Substitutions in a minibinder designed against a Blautia HU protein

The target is an HU family DNA-binding protein from Blautia.

Target sequence: MQQDVIKFCCEATGQDGETVSSVANALLSYLCNEFEKGHSVDFGQDFGVFLVKRREQILPPGSPRTPKAPKYVVIFKAGSNLKRRLKKGVQDGTLL

Starting binder, 94 residues: GRDRRYVREMSLSELEQGIEEAMRAARRIRPGERIQEVFFVTDEDSGNSYSVVVTIEYDPRTKEANVLIVVWNNNGGDDDDVVAEHFETVEVDQ

A model of the two together, with the target as the first chain:
């Protein structure tokens, strides 16, 4: 986990680094476990949703090949409020 | 919901227009619909064959279309035939 994440969470919550790291790792483990089941995880409009999508191989008619096993990807879709914050950041000059 | 698949054969030079048409279709998707636009693409210069799979799904949470585009190499013998992947969202027309 990036050290700036731990440092920010410690400062924001008043909790020690061991506690923050334990909770953060548990959250990441929850996400990985849900993704392995094909489940999306929605953190609401303030942040966004992690979507698990199936990649399907569709071969042209008459192809001698067999389609490869389905593969899955995890895609982040930013929530509406996060998108609005980014737009405001451009308008305010915070984002160049 | 309704799940529909549309298939087209095209040259590589026609692909940009094909994707543009798929993106316009995404603006008209209805709640509960899932549409796949499948392009079987031939690069006539190299003879390479690709499948471009555009998957369009209505997102009731945001009332947008979720669009996933995956480009498959049909001539590959390696372990991963995916050569490109793109995800975007499209506002749905009223």
């Amino acid at each position: 986990m990036q050290q700036d994440v731990i440092k920010f969470c410690c400062e924001a919550t008043g909790q020690d680094g061991e506690t923050v790291s334990s909770v953060a790792n548990a959250l990441l483990s929850y996400l990985c476990n849900e993704f392995e089941k094909g489940h999306s995880v929605d953190f609401g409009q303030d942040f966004g949703v992690f979507l698990v999508k199936r990649r399907e191989q569709i071969l042209p008619p008459g192809s001698p090949r067999t389609p490869k096993a389905p593969k899955y990807v995890v895609i982040f879709k930013a929530g509406s409020n996060l998108k609005r914050r980014l737009k405001k950041g451009v308008q305010d000059g915070t984002l160049l | 919901g309704r799940d529909r698949r549309y298939v087209r054969e095209m040259s590589l030079s026609e692909l940009e227009q094909g994707i543009e048409e798929a993106m316009r279709a995404a603006r008209r998707i209805r709640p509960g619909e899932r549409i796949q636009e499948v392009f079987f693409v031939t690069d006539e210069d190299s003879g390479n064959s690709y499948s471009v799979v555009v998957t369009i799904e209505y997102d009731p949470r945001t009332k947008e279309a979720n669009v996933l585009i995956v480009v498959w190499n049909n001539n590959g013998g390696d372990d991963d035939d995916v050569v490109a992947e793109h995800f975007e969202t499209v506002e749905v027309d009223q």

All structures and effects on binding described here are predicted by computation, and none is measured.

1. The first round makes T89Q in the binder's fifth strand, where Thr89 rests against target Lys77. The substitution is expected to reduce affinity. Gln89 keeps that contact and adds a hydrogen bond, but binder Asp59 and Asn66 lose their polar links to the same lysine, and Glu64 loses its salt bridge to target Lys83. The longer side chain may disturb more than it contributes. The starting design remains the parent, the best design so far, on which the next round builds.

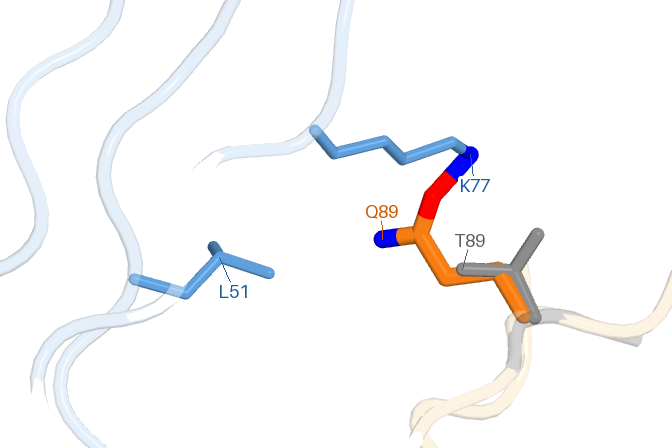
T89Q near target Leu51 and Lys77, with the old side chain in gray (overlaid on the new pose), the new one in orange and target residues in blue. Only one of the repeated predictions is pictured each time, with dashes for its possible hydrogen bonds; the discussion ignores those that don't recur across predictions.

2. T62W replaces a loop threonine that hydrogen-bonds to target Lys77. This is expected to enhance affinity, and the variant becomes the parent. Trp62 donates a hydrogen bond to target Asp42 and lies against Gln45, Gly48, Val49, Lys77, Ala78 and Gly79. The small glycine and alanine residues probably leave room for the broad indole ring to cover surface that threonine cannot reach.

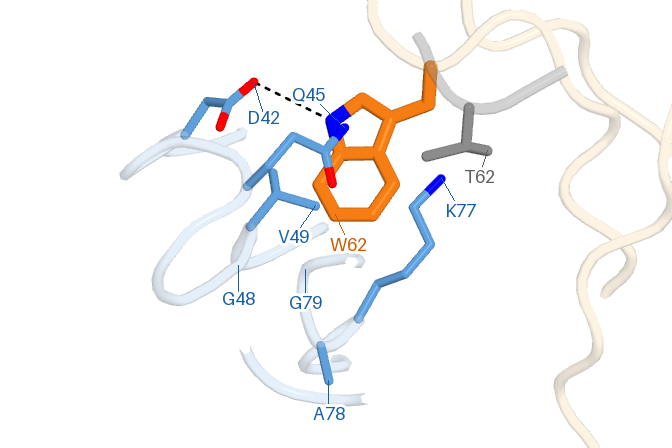
T62W with target Asp42, Gln45, Gly48, Val49, Lys77, Ala78 and Gly79.

3. N66D and T89S alter two neighbors of target Lys77: Asn66, in the fourth strand, hydrogen-bonds to it, and Thr89 leans on it. The pair is expected to enhance affinity and is carried forward. Asp66 forms salt bridges with both target Lys53 and Lys77, while Ser89 only grazes Lys77. Binder Arg34 also gains a salt bridge to target Glu56. A carboxylate between two lysines is a plausible source of the gain, although neither substitution is tested alone.

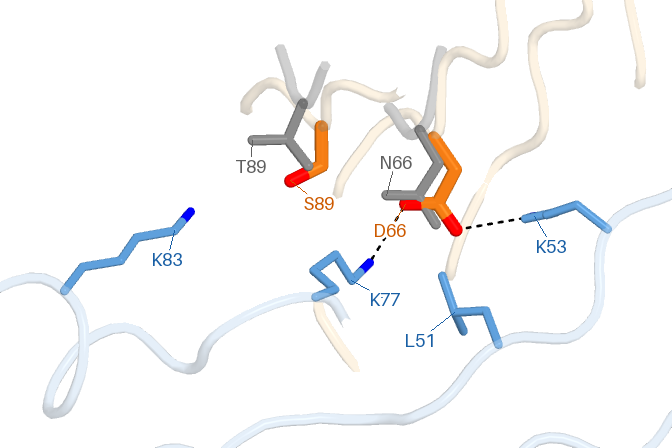
N66D and T89S with target Leu51, Lys53, Lys77 and Lys83.

4. This round combines L12V, I35L, G77A and V82L. Leu12 in the helix and Ile35 in the second strand have no lasting target contact. In the loops, Gly77 brushes target Arg65 and Lys68, and Val82 sits against target Arg55. An enhancement of affinity is expected, so all four enter the parent. Leu82 stays on Arg55 and binder Val70 joins it, while Val12, Leu35 and Ala77 contribute little or no contact. Binder Gly76 and Asp78 gain polar links to target Arg65, as some contacts with target Lys68 and Lys71 disappear. The loop may settle more favorably, but no single substitution can be credited.

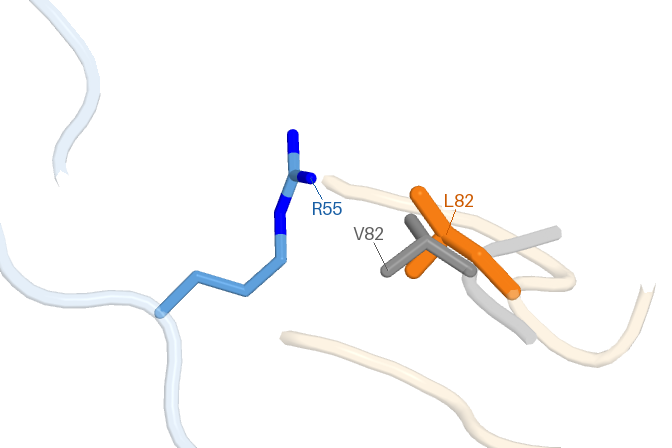
V82L beside target Arg55.

5. S49R, L68F, N75H and S89D change four residues that make only glancing contact: Ser49 with target Pro60, Leu68 with Lys53 through Arg55 and Ile75, Asn75 with Arg65, and Ser89 with Lys77. Together they are expected to reduce affinity and are dropped. Phe68 now presses on target Lys53, Arg55, Val73 and Ile75, and Asp89 pairs with target Lys83, while Arg49 and His75 add little. Binder Asn74 loses target Pro60, and Gly76 its bond to target Arg65. These losses may matter, but the contacts give no clear explanation.

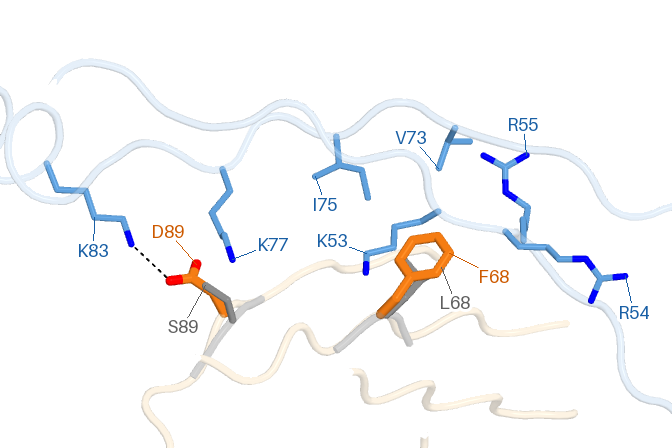
L68F and S89D with target Lys53, Arg54, Arg55, Val73, Ile75, Lys77 and Lys83.

6. E57G and L82K replace a third-strand glutamate paired with target Lys53 and the leucine lying on target Arg55. Affinity is expected to fall, and the parent stands. Gly57 makes no stable contact, and Lys82 brings a positive charge close to Arg55. The lost salt bridge, the repulsion and glycine's poor fit to a strand could each contribute.

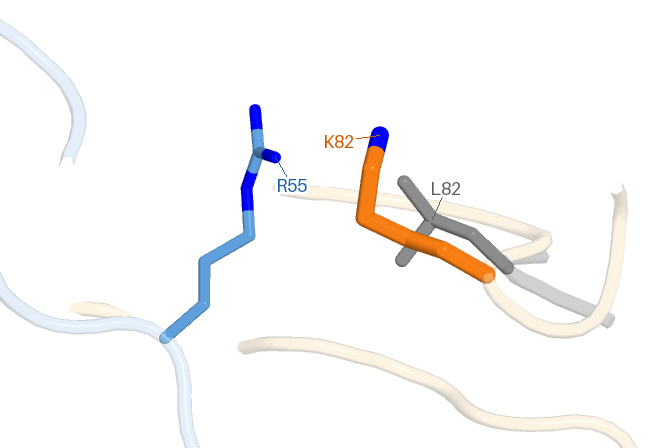
L82K beside target Arg55.

7. D78E lengthens a loop residue that has a salt bridge to target Arg65 and a backbone hydrogen bond to target Lys68. Affinity is expected to stay about the same, and Asp78 is retained. Glu78 keeps the backbone bond but not the salt bridge, and binder Asn73 loses its backbone bond to Arg65. Those two links therefore appear to contribute little.

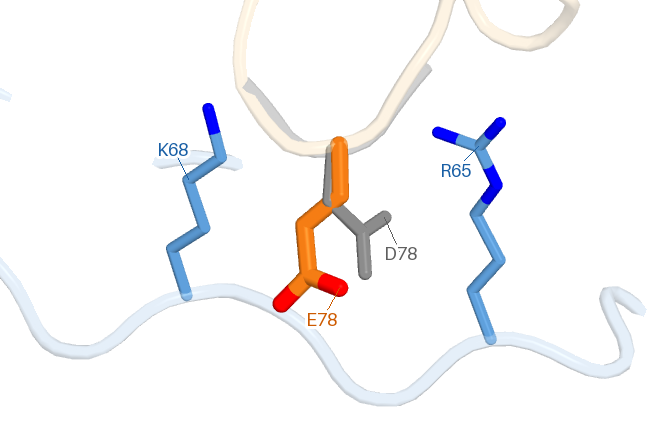
D78E with target Arg65 and Lys68.

8. R5H, F40Y, E57D and W62N are made together. Arg5, in the first strand, pairs with target Glu56 and touches Ile58, and Phe40, in the second, covers target Ile58 through Pro61. Glu57 pairs with target Lys53, and Trp62 spans the patch around target Gly48. The set is expected to reduce affinity and is not kept. His5 loses the salt bridge, Tyr40 trades contact with Ile58 for a hydrogen bond to the target Leu59 backbone, and Asp57 still reaches Lys53. Asn62 has only a hydrogen bond to target Gln45. Given round 2, removal of the indole is a likely contributor.

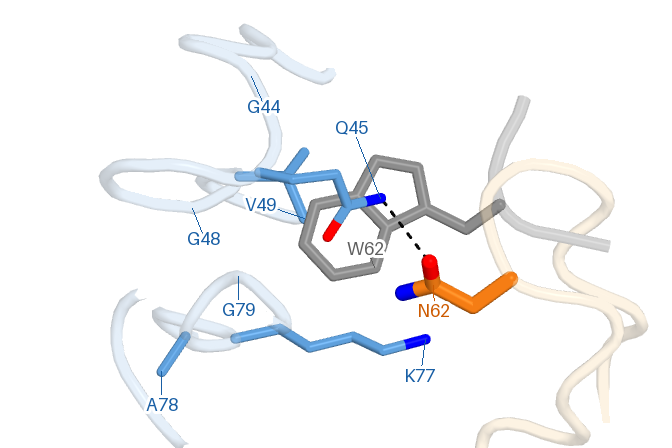
W62N with target Gly44, Gln45, Gly48, Val49, Lys77, Ala78 and Gly79.

9. F87W enlarges a fifth-strand ring that lies against target Leu51, Lys53 and Ile75. The expected effect is a reduction in affinity, so Phe87 stays. Trp87 touches Ile75 and Lys77 but leaves Leu51 and Lys53. Binder Trp62 also loses its bond to target Asp42, and Leu82 its contact with target Arg55. The larger ring seems to fit this site less well and to shift other contacts.

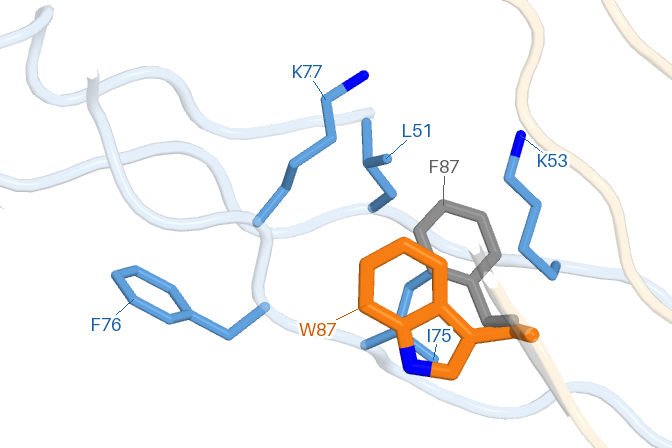
F87W with target Leu51, Lys53, Ile75, Phe76 and Lys77.

10. W62T restores threonine in place of the tryptophan over target Gly48, and L68E puts a charge in the fourth strand, where Leu68 skims target Lys53 through Arg55 and Ile75. This combination is expected to reduce affinity sharply and is discarded. Thr62 makes just its original hydrogen bond to target Lys77. Glu68 pairs with target Arg55, but binder Arg34 and Gln36 lose their links to target Glu56. Undoing round 2 probably explains part of the drop, and a charge near the nonpolar target Ile75 may add to it.

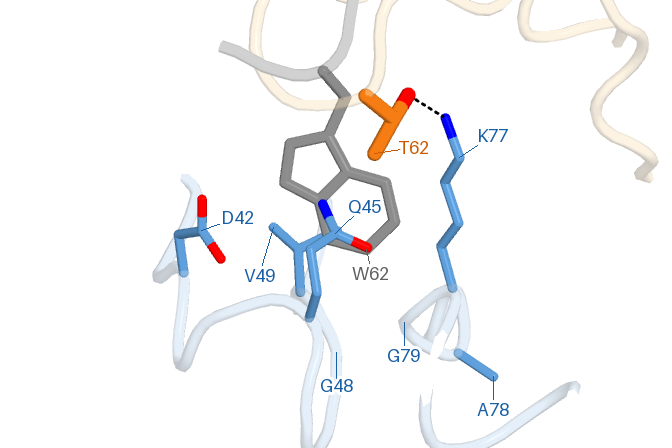
W62T with target Asp42, Gln45, Gly48, Val49, Lys77, Ala78 and Gly79.

11. F40M and E64A replace the ring covering target Ile58 through Pro61 and a fourth-strand glutamate paired with target Lys77. Reduced affinity is expected, and neither is adopted. Met40 reaches target Ile58, Leu59 and Pro60 but not Pro61, and Ala64 has no persistent contact. Aromatic rings stack well against proline, so the loss of either the ring or the salt bridge could be responsible.

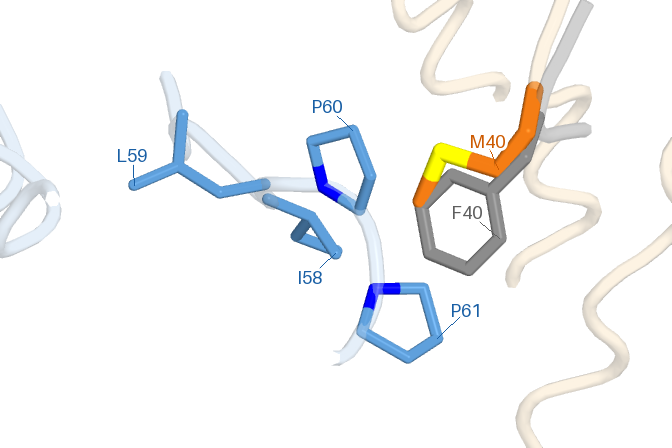
F40M with target Ile58, Leu59, Pro60 and Pro61.

12. E85V acts on the fifth strand, where Glu85 forms a salt bridge with target Arg55. It is expected to reduce affinity, leaving the parent unchanged. Val85 touches the arginine but cannot balance its charge, and binder Trp72 and Leu82 lose contact with it. The glutamate may both attract Arg55 and hold it where those nonpolar residues can reach it.

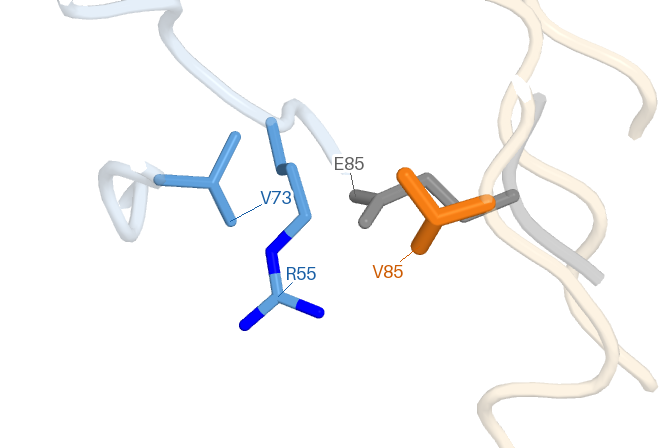
E85V with target Arg55 and Val73.

13. E64Y puts an aromatic residue in place of the glutamate paired with target Lys77. Here affinity is expected to decline, and Glu64 is kept. Tyr64 scarcely meets the lysine, and nearby Trp62 loses its bond to target Asp42 and its contacts with Gly48 and Ala78. As in round 11, the missing carboxylate is a likely cost, and the bulky ring may also unseat the tryptophan.

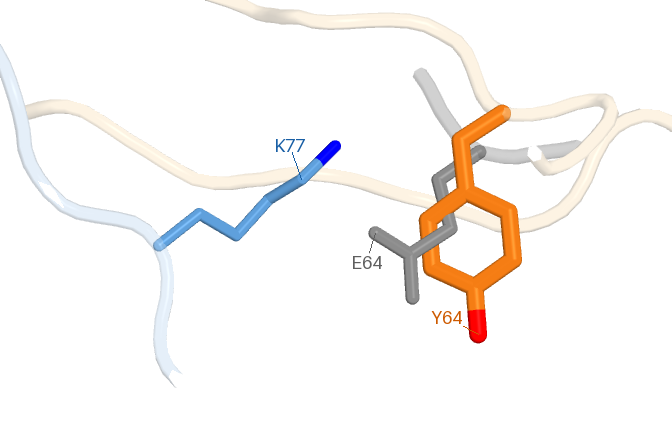
E64Y beside target Lys77.

14. N74Y changes a loop residue that touches target Pro60 and makes a backbone hydrogen bond to target Arg65. The substitution is expected to reduce affinity and is set aside. Tyr74 preserves both interactions and adds contact with target Leu59. Binder Asn73 and Asp78 lose their links to Arg65, but the same links vanish in round 7 with little effect, so the contacts do not explain this result.

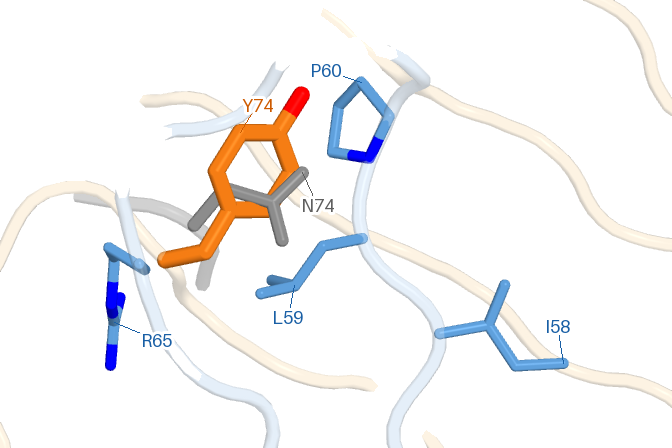
N74Y with target Ile58, Leu59, Pro60 and Arg65.

15. R5D reverses the charge of the residue that pairs with target Glu56 and touches Ile58. S51L replaces a third-strand serine that hydrogen-bonds to the target Ile58 backbone. A large reduction in affinity is expected, and the parent is retained. Asp5 has no regular contact, and Leu51 touches target Leu59 but has no hydroxyl to offer. Binder Phe40 also loses Ile58, and Asn74 loses target Pro60. The two substitutions together probably loosen the hold on this target loop.

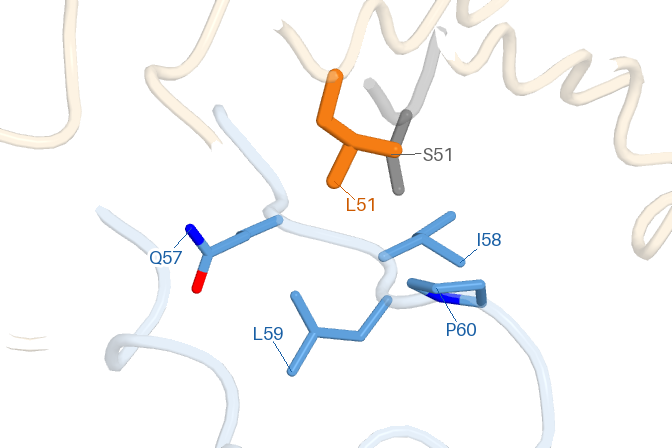
S51L with target Gln57, Ile58, Leu59 and Pro60.

16. R34Q and S51A replace the second-strand arginine paired with target Glu56 and the serine bonded to the target Ile58 backbone. The pair is expected to reduce affinity and is not carried forward. Gln34 has no sustained contact, and Ala51 hardly reaches Ile58. Binder Asn73, Asn74 and Gly76 all lose backbone bonds to target Arg65. This fits a role for the serine hydroxyl in positioning the target loop, although the lost salt bridge could also account for the result.

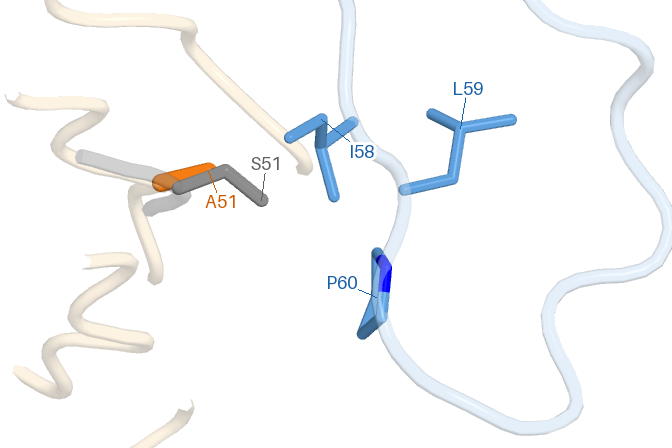
S51A with target Ile58, Leu59 and Pro60.

17. N73D changes a fourth-strand residue whose backbone hydrogen-bonds to target Arg65. No appreciable change in affinity is expected, and Asn73 remains. Asp73 makes the same bond and gains no salt bridge, which suggests that the side chain matters little when the contact runs through the backbone.

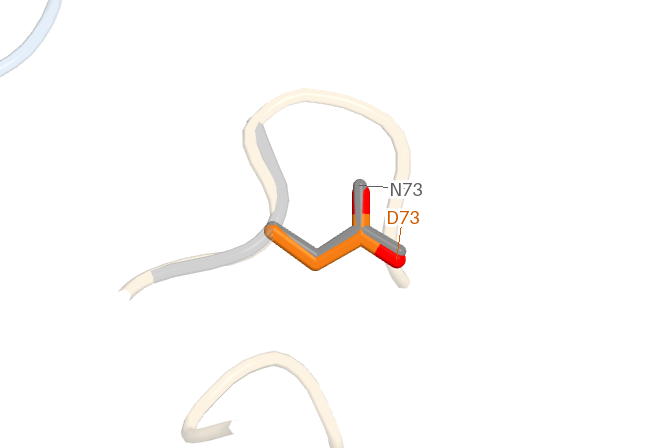
N73D, with no target residue close enough to be drawn.

The best design overall is the parent from round 4. It carries L12V, I35L, T62W, N66D, G77A, V82L and T89S, has a confidently predicted interface, and is expected to enhance affinity greatly over the starting binder.

Final sequence: GRDRRYVREMSVSELEQGIEEAMRAARRIRPGERLQEVFFVTDEDSGNSYSVVVTIEYDPRWKEADVLIVVWNNNGADDDDLVAEHFESVEVDQ

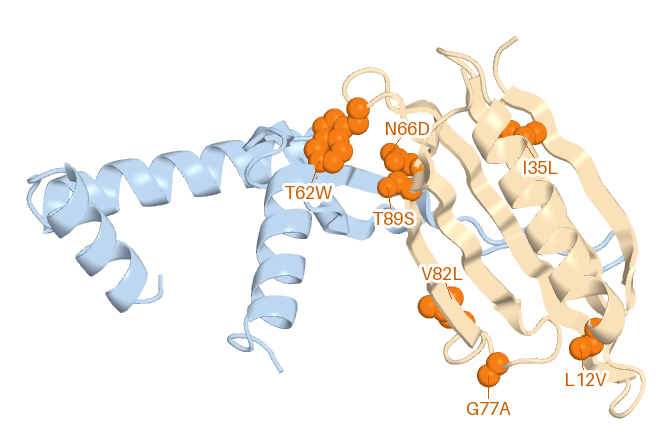
The final complex, with the target in pale blue, the binder in pale orange and side chains that differ from the start as orange spheres.

The predictions favor a binder that combines well-fitted aromatic rings with acidic residues facing the target's lysines and arginines. Single substitutions give the clearest support to tryptophan at binder position 62, over target Gly48 and Ala78, and phenylalanine at 87, against target Leu51 and Ile75. They likewise support glutamates at 64 and 85, paired with target Lys77 and Arg55. Binder Glu57, Asp59 and Asp66 extend this charge pairing around target Lys53 and Lys77, although their individual contributions are not isolated.

Along target Glu56 through Pro61, the favored design has arginines at 5 and 34 for Glu56, a serine at 51 for the Ile58 backbone, and phenylalanine at 40 against the prolines. Support for these comes only from combined substitutions. Binder Val38, Val53 and Trp72 also line this stretch but are never varied. Positions 73 and 78 tolerate the conservative changes tried.

The predictions disfavor shrinking Trp62, removing the paired carboxylates, or introducing the larger residues tried at 64, 74, 87 and 89. With less certainty, they also disfavor a positive charge at 82, beside target Arg55, and a negative charge at 5, near target Glu56. A new contact is not enough by itself, since several variants gain one and are still expected to lose affinity.